The surface covered by the binder was mostly helical, edged by loops and a little strand, with nonpolar side chains lying among charged ones. It belonged to an HTH deoR-type domain-containing protein from Leptotrichia, and the sequence used may be a single domain.

Target: METLEELQKNDLKVTDILTDKMTDKELQRLKILEEYFEKNNYIDNSEVQKILNVSDSTTRRFLNKLLKNEILEAVGEKKGRKYRMK

Starting minibinder, 92 residues: HMKLSELIRMVIGLLKAIKSAKSFSEMAKAIIELIKVLESIKRILEEEEKRSKDKKIRKKISIIIIRLRIIIRRLKRFAERVEKEEAKSKSQ

Structure prediction before any mutation:
């Protein structure tokens, strides 16, 4: 009973589900990344920096948003960490 | 075939149904129906994108389609979570 109320109230508000918190610029970057994935199964941080021409910090923030939105999933640990479409 | 305005009205009603659901089963059903409605909206917009001759309009439609894709993925994960909670309550 409390779990249902928690889902309705605290953990996943419906309005929060409808909000991706991504800018139009970030969505355009996602489109570029999706084109990369038409021919590739994985990407790492340095490859994202290269194809988008953005800094390491911008890349980390962008990838974190894609993970939180469940667009990508991480595979492997820090040295071998890669990302794939989820 | 349904018009966009009718589909949007259904979205609003389904969001209310999710918030007021009295069981995991009822909540999951409402989420699944919302996904279907959003997929229908996305299909309508995909057709409009193909038909538009104006690049600025096509870009605006493309952005909305991307946002819908994200919302649909998040709703599918939410439905999975609700179904897992339903299974836990029944197995106890």
């Amino acid at each position: 009973m409390e779990t249902l109320e928690e889902l309705q109230k605290n953990d996943l508000k419906v309005t929060d589900i409808l909000t991706d918190k991504m800018t139009d610029k970030e969505l355009q970057r996602l489109k570029i990344l999706e084109e990369y994935f038409e021919k590739n199964n994985y990407i790492d941080n340095s490859e994202v920096q290269k194809i988008l021409n953005v800094s390491d910090s911008t890349t980390r923030r962008f990838l974190n948003k894609l993970l939180k939105n469940e667009i990508l999933e991480a595979v492997g640990e820090k040295k071998g960490r890669k990302y794939r479409m989820k | 075939h349904m018009k966009l305005s009718e589909l949007i009205r259904m979205v609003i009603g389904l969001l209310k149904a999710i918030k007021s659901a009295k069981s995991f089963s009822e909540m999951a059903k409402a989420i699944i129906e919302l996904i279907k409605v959003l997929e229908s909206i996305k299909r309508i917009l995909e057709e409009e994108e193909k038909r538009s001759k104006d690049k600025k309009i096509r870009k605006k439609i493309s952005i909305i389609i991307i946002r819908l894709r994200i919302i649909i993925r998040r709703l599918k994960r939410f439905a999975e979570r609700v179904e897992k909670e339903e299974a836990k309550s029944k197995s106890q």

All structures and changes in binding described here were predicted, not measured. Each candidate was made from the working design, the best so far, and compared with it. Edited positions always belong to the binder.

## I63N + I64F

Both isoleucines sat in helix 3 and had no assignable contacts, since the starting design could not be placed reliably on the target. The pair was predicted to be beneficial and gave the new working design. N63 hydrogen-bonded to target D24 and Q28 and rested against L27, while F64 made no lasting contact. An amide plausibly suited this polar patch, though neither edit was tested alone.

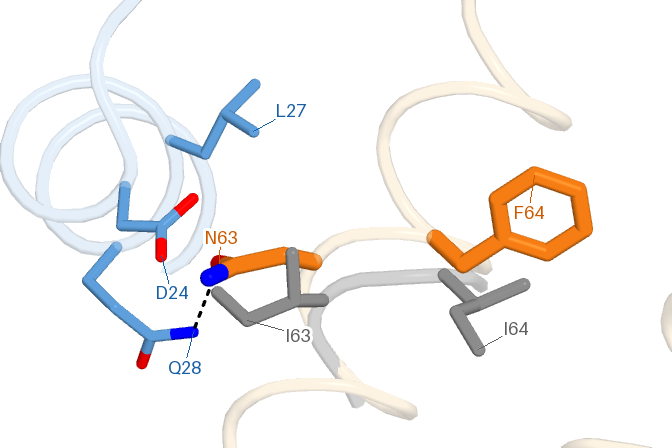
I63N + I64F near target D24, L27 and Q28, with old side chains gray, new ones orange and target residues blue. The close-ups each come from a single predicted structure, whose polar contacts are dashed; the description keeps to bonds found in a majority of the models.

## E85R + K88A

Late in helix 3, E85 touched target M1, E2 and L7, hydrogen-bonding to the E2 backbone despite their like charges. K88 grazed M1. The edits were predicted to be neutral and were dropped. R85 kept the backbone bond but lost L7, and A88 still grazed M1. Relieving the charge repulsion apparently brought no net gain.

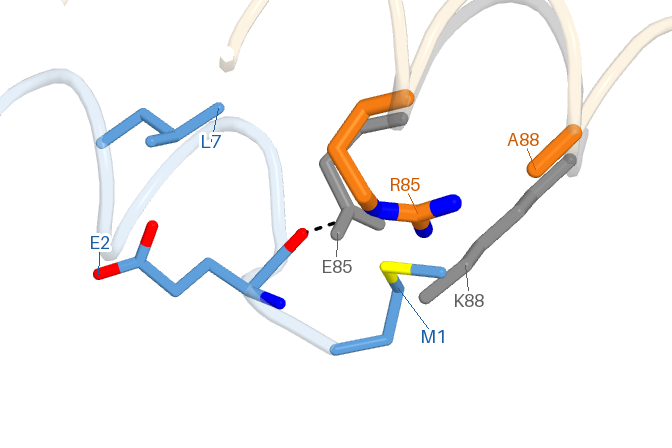
E85R + K88A beside target M1, E2 and L7.

## R67K + R74F + K88I

In helix 3, R67 formed a salt bridge with target D20, bonded to the M22 backbone and touched L27. R74 lay against target I17, and K88 brushed M1. This candidate was superior by the score and was adopted. K67 retained only L27, F74 met target K13 and V14, and I88 settled against M1. Added nonpolar contact may have outweighed the lost polar bonds, but the credit could not be divided.

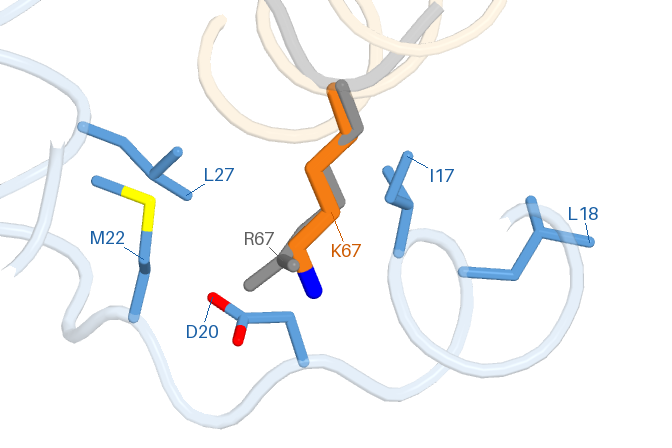
R67K with target I17, L18, D20, M22 and L27.

## I66L + V82L

I66 lay against target L27 and K31, and V82, further along helix 3, skimmed L7. The result was computed to be strongly unfavorable, and the candidate was discarded. It had no dependable binding position. Leucine's different branching at 66 or its extra bulk at 82 may have spoiled the fit.

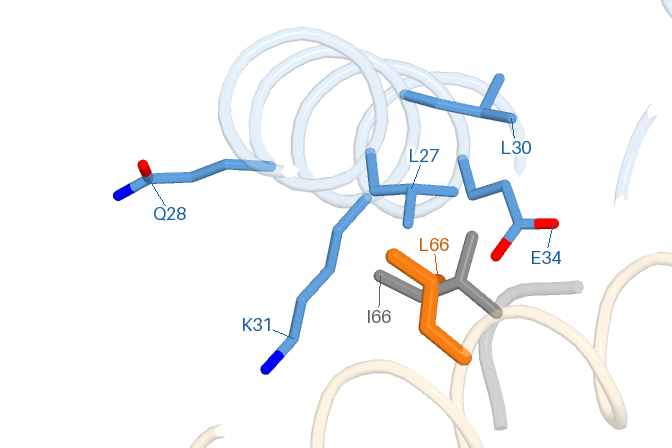
I66L among target L27, Q28, L30, K31 and E34.

## S20H + R77E + E85R

S20 in helix 1 lightly touched target Q8. R77 in helix 3 hydrogen-bonded to the backbone of target E70 and K86, and E85 lay by M1, E2 and L7. The combination was far inferior by the score and was rejected, with its placement uncertain. E85R had been tolerated earlier, so suspicion fell on the others, especially R77E, since glutamate cannot donate hydrogen bonds to backbone carbonyls.

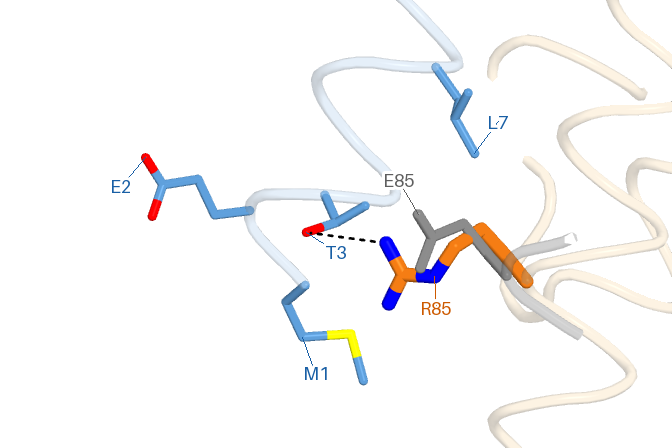
E85R near target M1, E2, T3 and L7.

## K19L + R69Y

K19 in helix 1 bonded through its backbone to target Q8, and R69 in helix 3 formed a salt bridge with E34. The predicted effect was neutral, so the working design stood. L19 kept the bond and touched target Q8 and L12. Y69 lay along target K31, E34 and E35 and hydrogen-bonded to E38, while binder R73 took over the salt bridge. Contacts lost by binder M27 and N63 may have offset these gains.

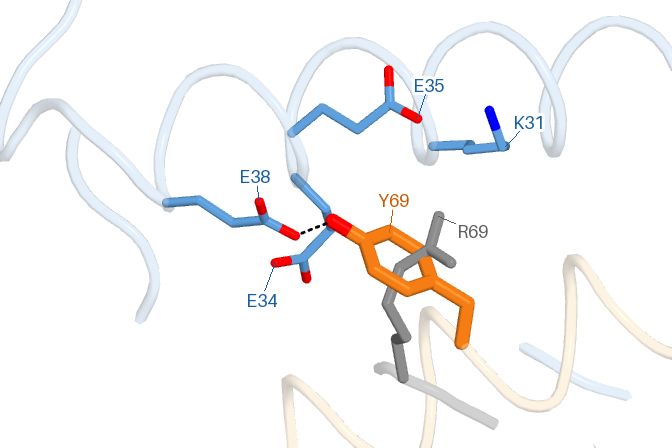
R69Y with target K31, E34, E35 and E38.

## L15S

L15 in helix 1 made only glancing contact with target D11 and V14. The edit was computed to be neutral and was not kept. Serine made no persistent contact, suggesting that the leucine had contributed little here.

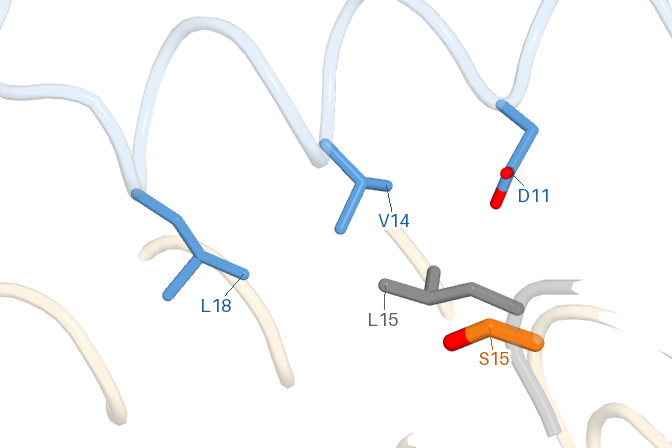
L15S near target D11, V14 and L18.

## L15A + M27E + E85L

L15 grazed target D11 and V14, M27 in helix 2 nestled against L4, L7 and Q8, and E85 met M1, E2 and L7. These edits were predicted to be strongly deleterious and were abandoned. No reliable complex emerged. Positions 15 and 85 had tolerated other changes, making the charge that M27E placed beside the target's leucines the likeliest cause.

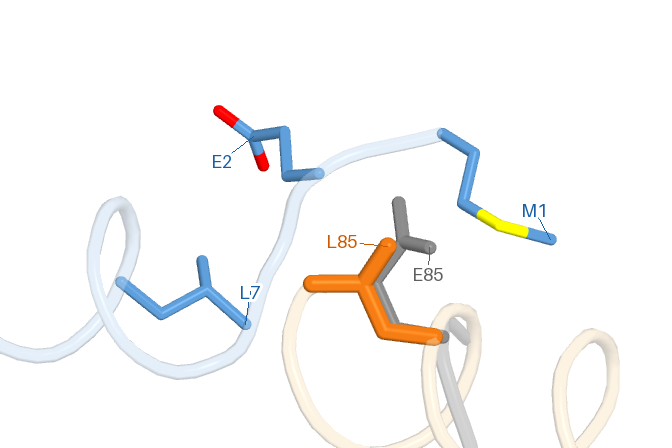
E85L laid onto the earlier design's pose, with target M1, E2 and L7.

## R73F + F74K + F78N

Along helix 3, R73 touched target M85 and bonded to the K86 backbone, F74 met K13 and V14, and F78 covered L7. The candidate was far inferior by the score and was set aside. Its position on the target was unresolved. Losing the aromatic contacts, the backbone bond or both could explain this.

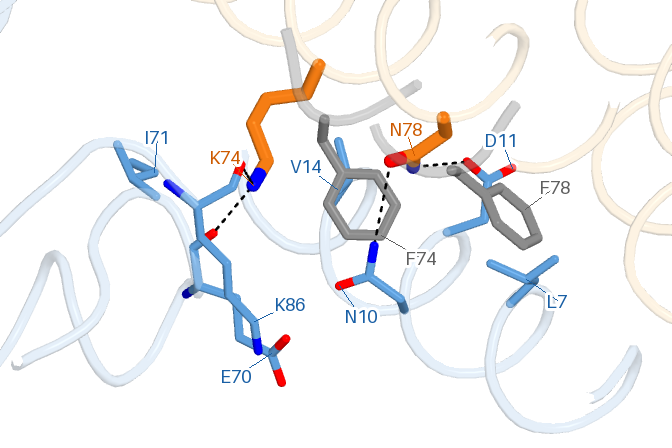
F74K + F78N with target L7, N10, D11, V14, E70, I71 and K86.

## F24Y

F24 in helix 2 rested on target T3, L4 and L7. The edit was predicted to be neutral, and phenylalanine stayed. Tyrosine kept L4 and L7 but exchanged T3 for a hydrogen bond to the target's E2 backbone, apparently an even trade.

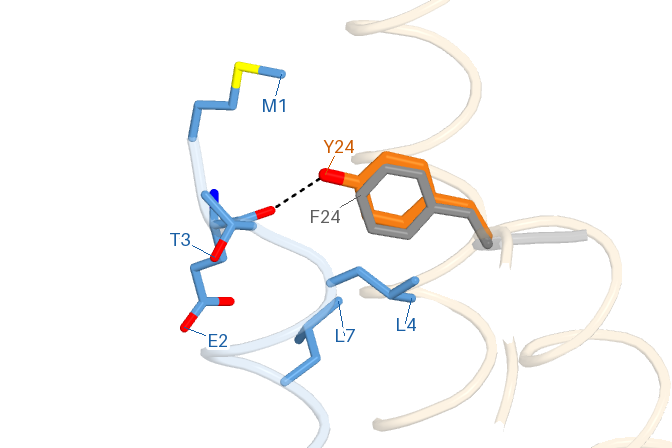
F24Y beside target M1, E2, T3, L4 and L7.

## L15V + R73Y + L75M

L15 brushed target D11 and V14, R73 engaged M85 and the K86 backbone, and L75 in helix 3 touched V14. Together the edits were computed to be highly unfavorable and were discarded. The binder could not be placed with confidence. Both aromatic replacements of R73 had now fared badly, hinting that arginine mattered, though other edits accompanied each.

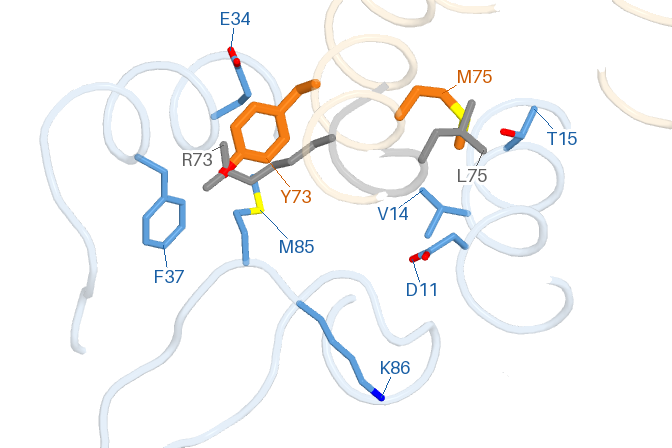
R73Y + L75M with target D11, V14, T15, E34, F37, M85 and K86.

## N63A + R77A + E85M

N63 hydrogen-bonded to target D24 and Q28, R77 bonded to the E70 and K86 backbone, and E85 lay by M1, E2 and L7. The set was predicted to be severely deleterious and was rejected, with no trustworthy pose. Alanine could replace neither side chain's hydrogen bonds, a plausible cause that was not isolated.

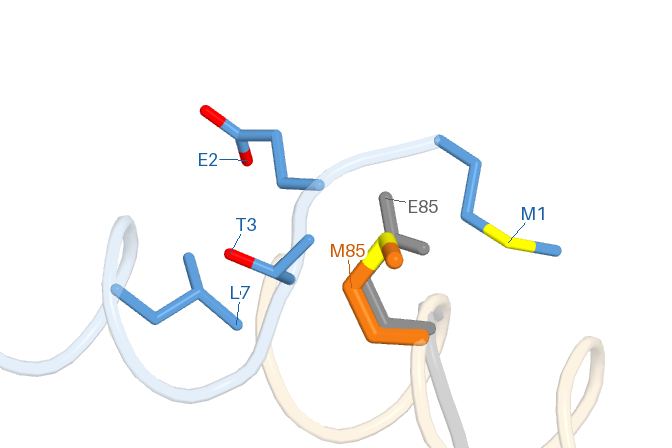
E85M laid onto the earlier design's pose, with target M1, E2, T3 and L7.

## I66V

I66 contacted target L27 and K31 from helix 3. This edit was computed to be favorable and entered the working design. V66 met target L30 and K31, binder S62 gained a hydrogen bond to K31, and binder N63 lost some contact with D24. Valine, smaller than isoleucine or leucine, may have let the helix seat better.

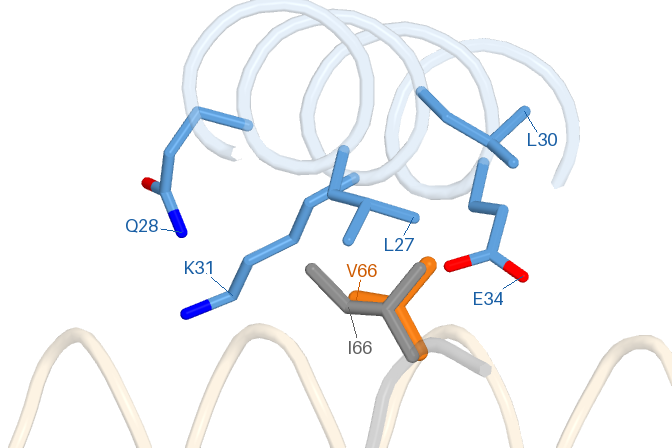
I66V among target L27, Q28, L30, K31 and E34.

## L15S + E85S

L15 skimmed target D11 and V14, while E85 touched M1, E2 and L7. The candidate was level by the score and was not adopted. S15 grazed target D11, S85 kept only the E2 backbone bond, and binder S62 gained a bond to Q28. Neither edited position seemed to need a large side chain.

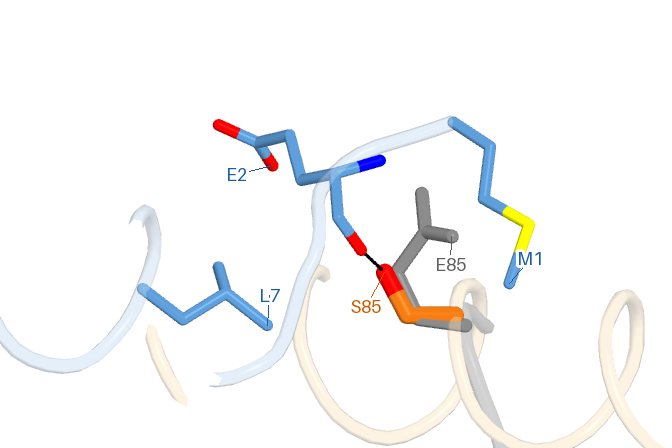
E85S near target M1, E2 and L7.

## L38F + K59L

L38 in helix 2 had no consistent target contact, and K59 in helix 3 leaned on target Q28. The pair was predicted to be beneficial and was carried forward. F38 reached target V14, and L59 stayed against Q28. Binder S62 bonded to Q28, F64 met L18 and K67 bonded to the L18 backbone, although F78 lost target N10. Fuller coverage of the nonpolar patch probably helped, but the edits were not separated.

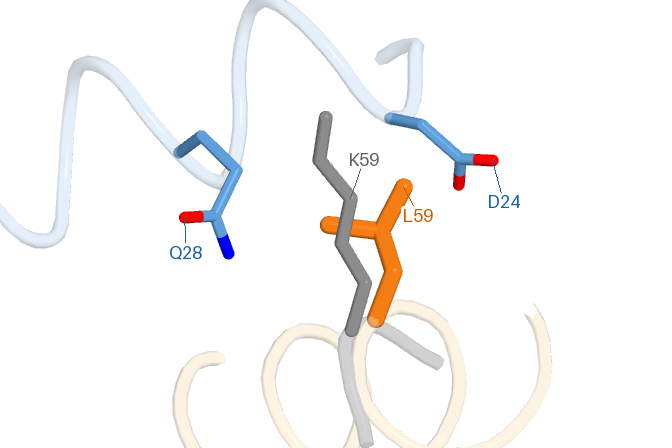
K59L with target D24 and Q28.

## A17G + F24Y

A17 in helix 1 made no regular target contact, and F24 rested on target T3, L4 and L7. The computed effect was neutral, leaving the working design unchanged. G17 made no lasting contact either, and Y24 kept L4 and L7. Binder F74 and F78 gained target N10, and V82 gained L7. The contacts did not explain why no benefit followed.

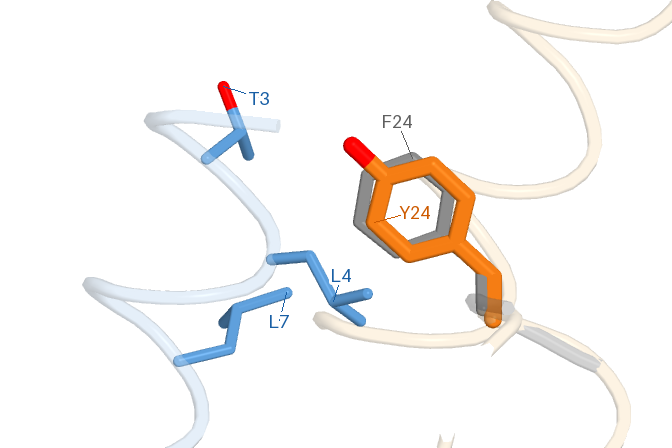
F24Y with target T3, L4 and L7.

## The resulting design

The best design carried I63N + I64F + R67K + R74F + K88I + I66V + L38F + K59L. It was far superior to the start by the score, with a confidently predicted interface.

Final sequence: HMKLSELIRMVIGLLKAIKSAKSFSEMAKAIIELIKVFESIKRILEEEEKRSKDKKIRLKISNFIVKLRIIIRFLKRFAERVEKEEAISKSQ

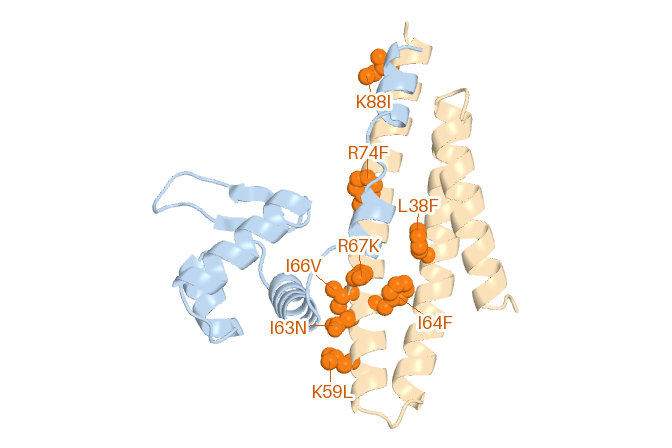
The final complex, with the target pale blue, the binder pale orange and side chains differing from the start as orange spheres.

## What the target wanted

The predictions favored nonpolar cover for the target's exposed hydrophobic residues. Binder F24, M27 and F78 gathered around target L7, with F74 against L12 and K13. Binder F38, F64, I70, I71 and L75 covered the patch around target V14, I17 and L18. At binder position 66, facing target L30 and K31, valine was preferred to isoleucine, the only gain traced to a single edit.

Around these patches, the predictions favored hydrogen-bonding side chains: binder S62 and N63 for target D24, Q28 and K31, and binder R73 and R77 for the backbone at target E70 and K86. Binder K60 and R69 formed salt bridges with target D24 and E34, although position 69 also tolerated tyrosine alongside K19L. Positions 15 and 85 accepted serine, and 24 accepted tyrosine.

The changes to avoid were a charge at binder position 27, polar replacements at 74 and 78, loss of the hydrogen-bonding side chains at 63, 73 and 77, and leucines at 66 and 82 together. Each appeared only in combined edits, so the individual warnings remained inferences.